Engineer: The target is a ribosomal protein N-acetyltransferase from Lactobacillaceae. Where does our 87-residue minibinder sit on it?

Target sequence: MFVLSSFQIGQQMIKLVFPEEKQAEELFEIIETDRKALSEWMPWTKNVKSKKDEIEFINYAREKNAKYQLLELAIIAGNQPIGMIDLHSIDRDDRRAEVGYWMFSKYQGKGIMTESLKRLLSIAFDELDLNKIIVMADSKNEKSRAIPQRLGFRQEGTLKEEIFMNKQFRDLDVFAITTSEYKIKNS

Starting binder: MPTEEEKERGRRERHERFIRLAARIERMIATGEGTQQEWRAVYLEALELAADYHRGGEDPSADLKRLEELGQLFVDAAAEVLAARDR

Structure prediction before any mutation:
């Protein structure tokens, strides 16, 4: 595996890795298991209807990672993929990017995603020379909103009716942190 | 505002950095050598350098196009080299 970061949560070794096609089947099975919960918040779930769709996404992500247009990572617990985290919408002129993530419900509530985001911030600010990282989450998605809040992101606003999903318009809360804010917290 | 001389110096310095990094990438692909941390560091340096070449509304530079081509070869080589070490 091509490992970008690793850390320990309890007795569990967690790795953030370049995704590999062999992980697509397990990731699809997780998406199917959690589909109801994921589809409540995640617009992309409607596009992942089969193992083939997840293989195509993994191969797309690998191509974009290789071209430096995306940093999509699989989250591995032991040897099992359990979710994904990414750095996307990389604006090279303004040195800013957005973060997306999802995780298998079985592994939620253990601090894994919070530490995963913390490690991705270290890469973004300390190694990629980015200046600002943004997390957008549905205003009613308390679990997703809590992750940036724990890491000291500021809520900069709410984008009213930003996405159309499940036959209704949904609000997105905008959380952000800058390099200077990150360095103060980590000095 | 940067002068034309300052802009040219910046382009030259980026090109020199590209030359060194591309040579490093090519050697690693050809030999399979390097620790997992070295493969990681080279990838992240390439990602950061690619950001420096961005120009709004202009065609990508030849350096950026080459860096992206090497990126595919590098990620594929990393997958094979590091997978072999996991066995």
């Amino acid at each position: 595996m091509f490992v970008l970061s690793s850390f320990q949560i309890g007795q569990q070794m967690i790795k953030l890795v370049f995704p590999e096609e062999k992980q697509a089947e397990e990731l699809f099975e997780i998406i199917e298991t959690d589909r109801k919960a994921l589809s409540e918040w995640m617009p992309w779930t409607k596009n992942v209807k089969s193992k083939k769709d997840e293989i195509e996404f993994i191969n797309y992500a690998r191509e974009k990672n290789a071209k430096y247009q995306l940093l999509e990572l699989a989250i591995i617990a032991g040897n099992q993929p359990i979710g994904m985290i990414d750095l996307h919408s990389i604006d090279r002129d303004d040195r800013r990017a957005e973060v997306g993530y999802w995780m298998f419900s079985k592994y939620q509530g253990k601090g894994i995603m919070t530490e995963s985001l913390k490690r991705l911030l270290s890469i973004a600010f300390d190694e990629l020379d980015l200046n600002k990282i943004i997390v957008m989450a549905d205003s009613k998605n308390e679990k997703s909103r809590a992750i940036p809040q724990r890491l000291g992101f500021r809520q900069e606003g709410t984008l009213k009716e930003e996405i159309f999903m499940n036959k209704q318009f949904r609000d997105l809360d905008v959380f952000a942190i800058t390099t200077s804010e990150y360095k103060i917290k980590n000095s | 505002m940067p002068t034309e001389e300052e802009k040219e110096r910046g382009r030259r310095e980026r090109h020199e950095r590209f030359i060194r990094l591309a040579a490093r990438i090519e050697r690693m692909i050809a030999t399979g050598e390097g620790t997992q941390q070295e493969w990681r560091a080279v990838y992240l340096e390439a990602l950061e350098l690619a950001a420096d070449y961005h120009r709004g509304g202009e065609d990508p530079s030849a350096d950026l196009k080459r860096l992206e081509e090497l990126g595919q070869l590098f990620v594929d080589a990393a997958a094979e080299v590091l997978a072999a070490r996991d066995r």

Analyst: Binder helices 2 and 3 cover the target's N-terminal segment and nearby helices and loops, a mix of hydrophobic and charged surfaces. All structures and outcomes here are computed predictions, not measurements.

Engineer: How does the first trial, p.Arg40Leu in helix 2, compare with the template, our best design so far?

Analyst: It ranks lower. Leucine still touches target Leu4 but loses arginine's hydrogen bond to that backbone and its salt bridge with target Glu127, probably a cost when nothing replaces them.

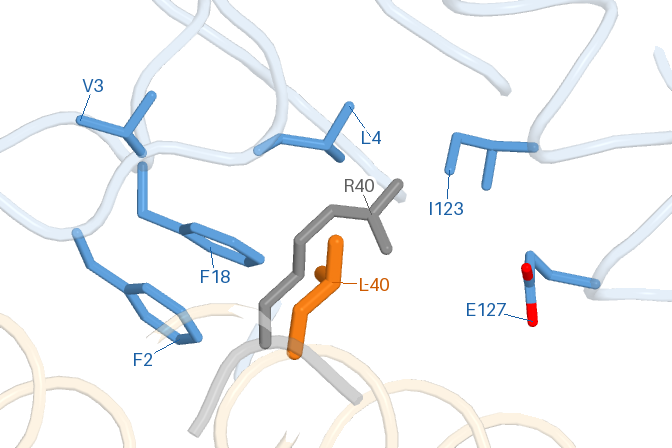
The p.Arg40Leu site by target Leu4 and Glu127, with the old side chain gray, the new orange and target residues blue. The close-ups each come from a single predicted structure, whose polar contacts are dashed; the text goes by what most predictions agree on, which may be fewer bonds.

Engineer: And p.Asp76Arg in helix 3?

Analyst: The predicted effect is neutral. A salt bridge with target Arg62 disappears, suggesting it contributes little.

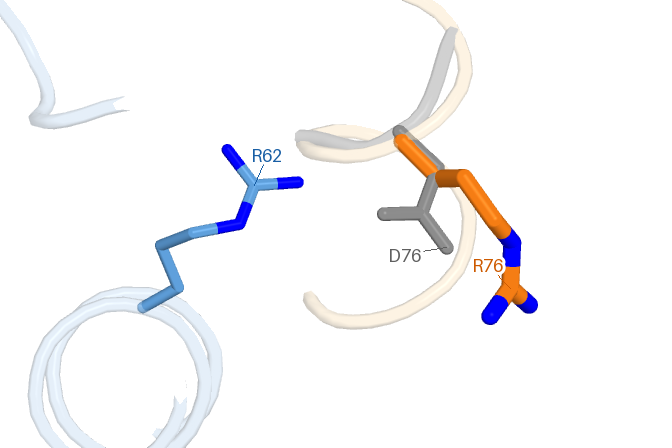
Mutation p.Asp76Arg beside target Arg62.

Engineer: What about p.Arg40Leu/p.His54Arg/p.Val75Ala?

Analyst: The calculation strongly disfavors it and cannot place the binder reliably. The original side chains meet target Leu4 and Glu127, Arg92, and Phe18 and Ala66, respectively, so several areas may suffer together.

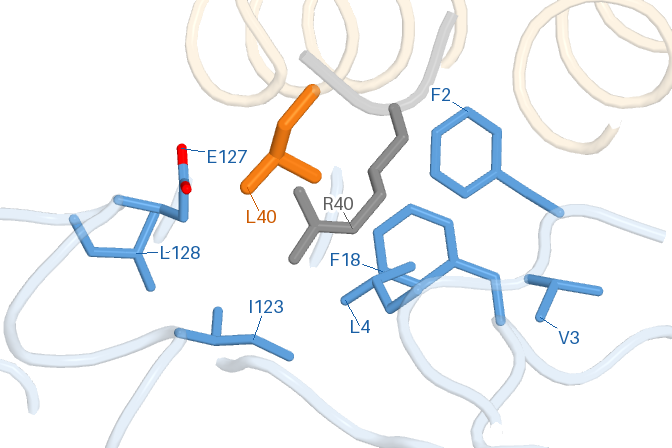
Mutation p.Arg40Leu near target Leu4, Glu127 and Leu128.

Engineer: How does p.Leu67Met in helix 3 fare?

Analyst: It ranks about level. Either residue rests against target Tyr68 and hydrogen-bonds to it through the binder's backbone.

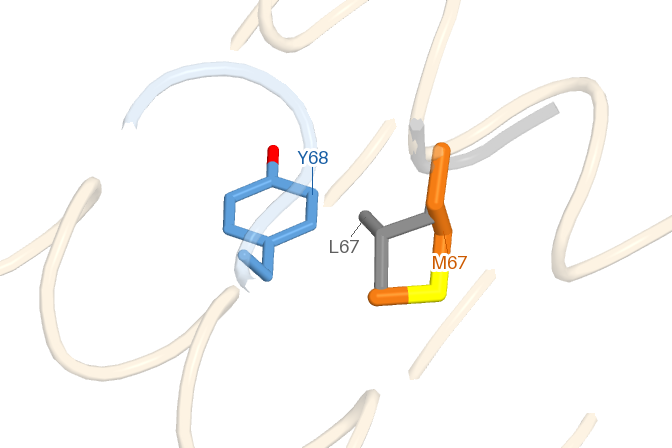
Mutation p.Leu67Met beside target Tyr68.

Engineer: And p.Leu82Phe, late in helix 3?

Analyst: It ranks higher and becomes the template. Leucine reaches only target Phe2, while the ring also meets Met1, plausibly burying more hydrophobic surface.

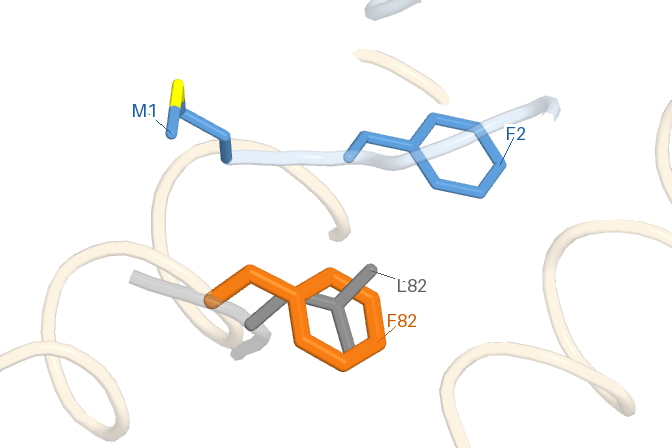
Mutation p.Leu82Phe with target Met1 and Phe2.

Engineer: What does p.Ala46Arg/p.Leu47Asp/p.Ala79Arg do?

Analyst: The predicted effect is strongly negative, with no dependable binding arrangement. Binder Ala46 and Leu47 normally lie against target Tyr68, and burying charges there is probably costly, though no mutation is isolated.

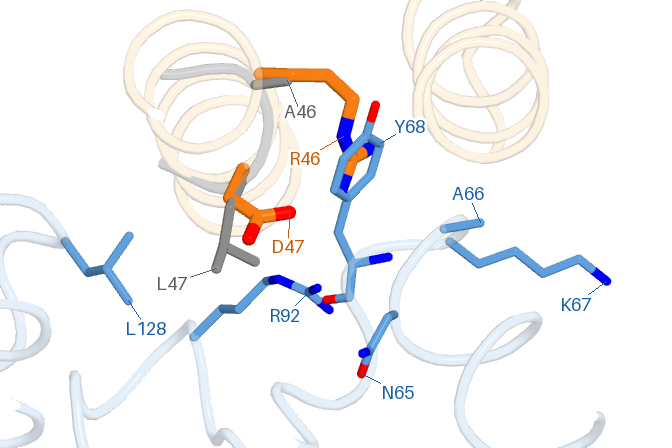
Mutations p.Ala46Arg/p.Leu47Asp overlaid on the template's pose, near target Tyr68 and Leu128.

Engineer: And p.Leu44Phe/p.Gln72Arg/p.Asp86Met?

Analyst: This ranks lower. Binder position 44 loses target Leu4, position 72 keeps target Ala66, and position 86 gives up its hydrogen bond to the target's Met1 backbone. Either loss could matter.

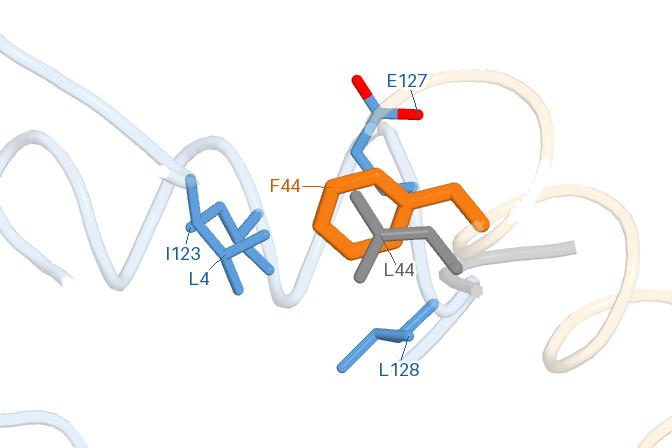
Mutation p.Leu44Phe among target Leu4, Ile123, Glu127 and Leu128.

Engineer: What about p.Glu48Arg/p.Val75Leu, one on each helix?

Analyst: The calculation favors the pair, and both enter the template. Leucine keeps valine's contacts with target Phe18 and Ala66 and adds Phe2 and Asn65. Arginine only grazes the target but removes a negative charge near its Asp129. Fuller packing and less repulsion may both help.

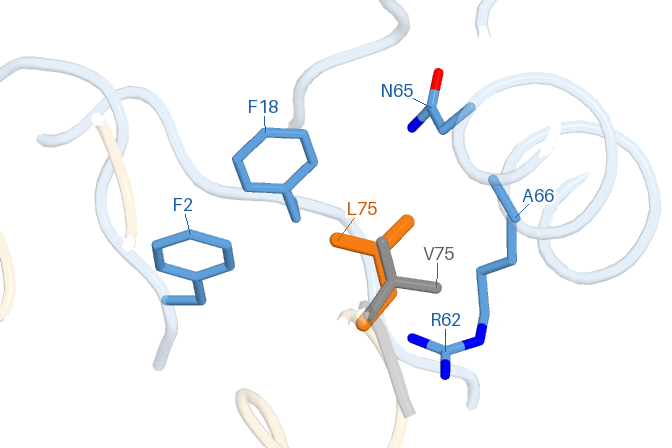
Mutation p.Val75Leu among target Phe2, Phe18, Asn65 and Ala66.

Engineer: And p.Arg48Lys/p.Glu68Asp?

Analyst: Its predicted effect is negative, although both charges are preserved. The shorter aspartate keeps target Lys67 but loses target Tyr68, a possible cause. Lysine, like arginine, makes little contact.

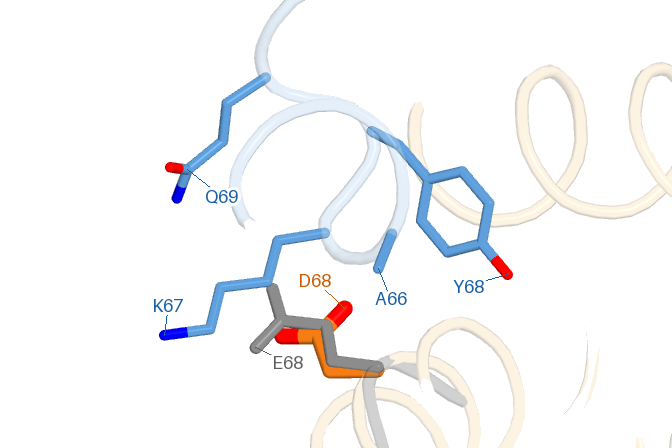
Mutation p.Glu68Asp near target Lys67 and Tyr68.

Engineer: How about p.Leu44Ala/p.Leu75Ala/p.Phe82Tyr?

Analyst: It ranks far lower. Binder Ala44 loses target Leu4, Ile123 and Leu128, and binder Ala75 retains only target Phe18. Tyrosine adds a hydrogen bond to the target's Val3 backbone, apparently too little to offset the lost packing.

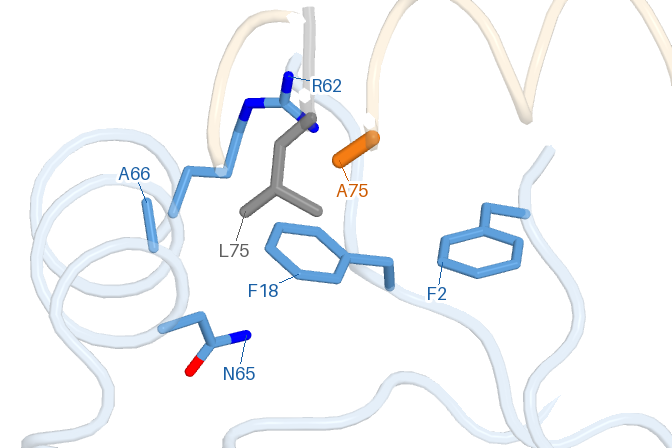
Mutation p.Leu75Ala near target Phe2, Phe18 and Ala66.

Engineer: And p.Arg40Leu/p.Ala51Gln in helix 2?

Analyst: The ranking is essentially unchanged, so the template stays. Glutamine touches target Arg92, as alanine does. Leucine now reaches target Phe2 and Phe18 besides Leu4, while binder Arg48 takes over the salt bridge to target Glu127. That may explain why losing binder Arg40 is tolerated here.

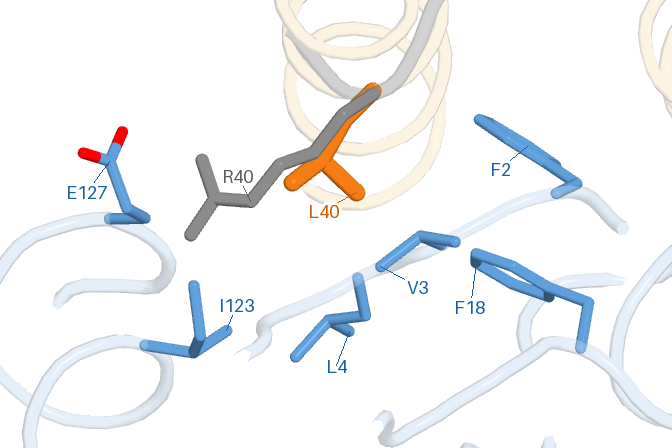
Mutation p.Arg40Leu with target Phe2, Leu4 and Phe18.

Engineer: What of p.Arg40Leu/p.Leu47Phe/p.Gly56Ala, all in helix 2?

Analyst: The predicted effect is positive, and all three join the template. Binder Leu40 and Arg48 behave as in the previous trial. Phenylalanine keeps target Tyr68 and Leu128 and adds Ile90, while alanine loses glycine's backbone hydrogen bond to target Asp93. The ring's extra reach is a plausible contributor, but is not tested alone.

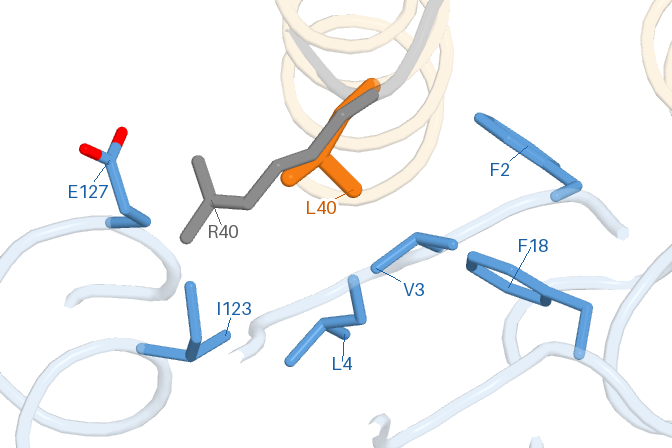
Mutation p.Arg40Leu near target Phe2, Phe18 and Glu127.

Engineer: And p.Leu44Phe/p.Glu68Arg/p.Phe82Met?

Analyst: It is neither favored nor disfavored. Phenylalanine adds target Leu4 and Leu128, and methionine keeps target Met1 and Phe2. Arginine hydrogen-bonds to the target's Lys67 backbone but approaches its positive Arg92, so gains and costs may cancel.

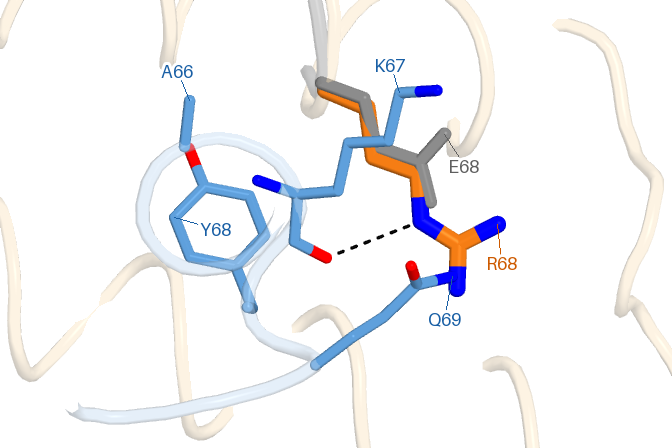
Mutation p.Glu68Arg beside target Lys67 and Tyr68.

Engineer: How does p.Gln36Val/p.Ala46Val/p.Arg55Trp, along helix 2, compare?

Analyst: The calculation disfavors it. Binder Val36 cannot make glutamine's hydrogen bonds to the target backbone at Met1 and Val3, a plausible cost. Binder Val46 still meets target Tyr68, and tryptophan adds packing against target Arg92 and Arg95.

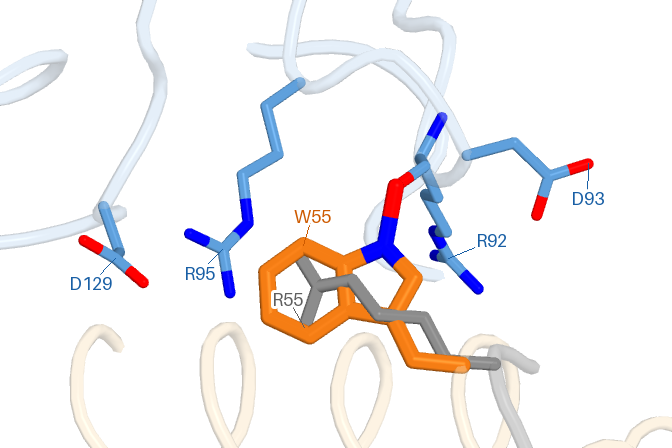
Mutation p.Arg55Trp near target Arg92 and Arg95.

Engineer: And p.Gly71Met/p.Ala79Glu in helix 3?

Analyst: That pair ranks lower. Methionine presses against target Ala66 and Tyr68, which glycine only skims. Glutamate pairs with target Arg62 but sits near the target's negative Glu20, where alanine packs without a charge. Crowding or repulsion could be responsible.

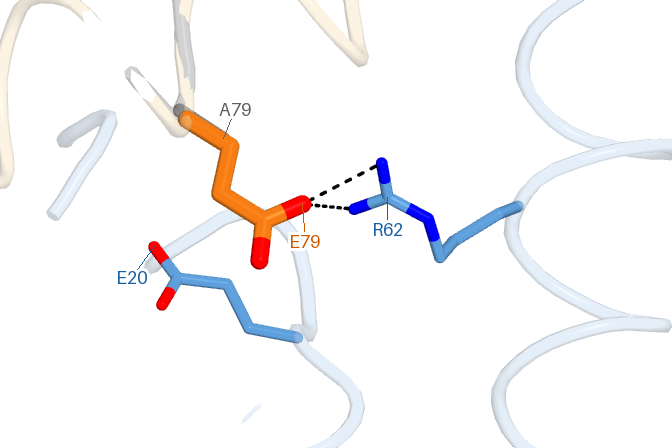
Mutation p.Ala79Glu with target Glu20 and Arg62.

Engineer: What about p.Arg55Tyr?

Analyst: Its predicted effect is negligible. A hydrogen bond to the target's Arg92 backbone goes, as does binder Asp59's salt bridge to that residue, so both seem dispensable.

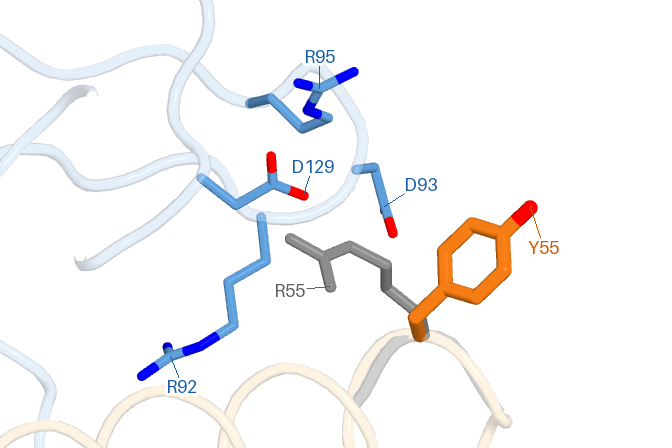
Mutation p.Arg55Tyr near target Arg92 and Asp93.

Engineer: And p.Gln72Leu/p.Ala78Gly in helix 3?

Analyst: It ranks alongside the template, which stays. Leucine keeps glutamine's contact with target Ala66, while glycine gives up most of alanine's with target Phe2, at no evident net cost.

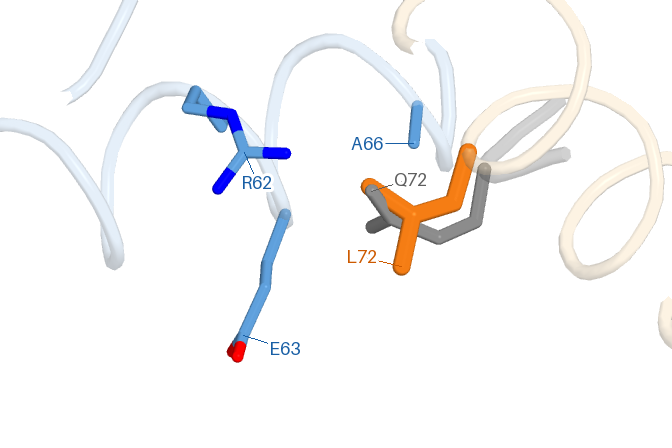
Mutation p.Gln72Leu near target Ala66.

Engineer: Which design is best overall?

Analyst: The one carrying p.Arg40Leu/p.Leu47Phe/p.Glu48Arg/p.Gly56Ala/p.Val75Leu/p.Leu82Phe. It ranks far higher than the start, and its interface is confidently predicted.

Final binder: MPTEEEKERGRRERHERFIRLAARIERMIATGEGTQQEWLAVYLEAFRLAADYHRAGEDPSADLKRLEELGQLFLDAAAEVFAARDR

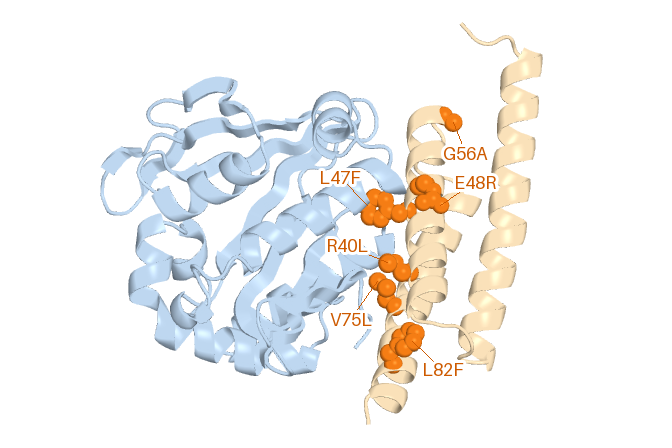
The final complex, with the target pale blue, the binder pale orange and side chains differing from the start as orange spheres.

Engineer: What does this target want from a binder?

Analyst: The predictions favor substantial hydrophobic side chains in two areas. Binder Leu40, Leu75 and Phe82 join Trp39 around target Phe2, with the leucines also covering target Phe18. Binder Tyr43 and Phe47 meet target Tyr68, while binder Leu44 covers target Ile123 nearby. Binder Trp39 and Tyr43 are never varied, so their importance is inferred from contacts alone.

Among polar residues, the favored designs keep binder Gln36 against the target's N-terminal segment and an arginine near target Glu127. Leucine at binder position 40 appears acceptable once Arg48 can supply that salt bridge. Binder positions 55, 67 and 76 each tolerate the single substitution tried.

The calculation disfavors combinations that put charges at binder positions 46 and 47, shrink 44 and 75 to alanine, shorten 48 and 68, or pair a bulky 71 with an acidic 79. Those warnings apply to the combinations, since their individual mutations are not separated.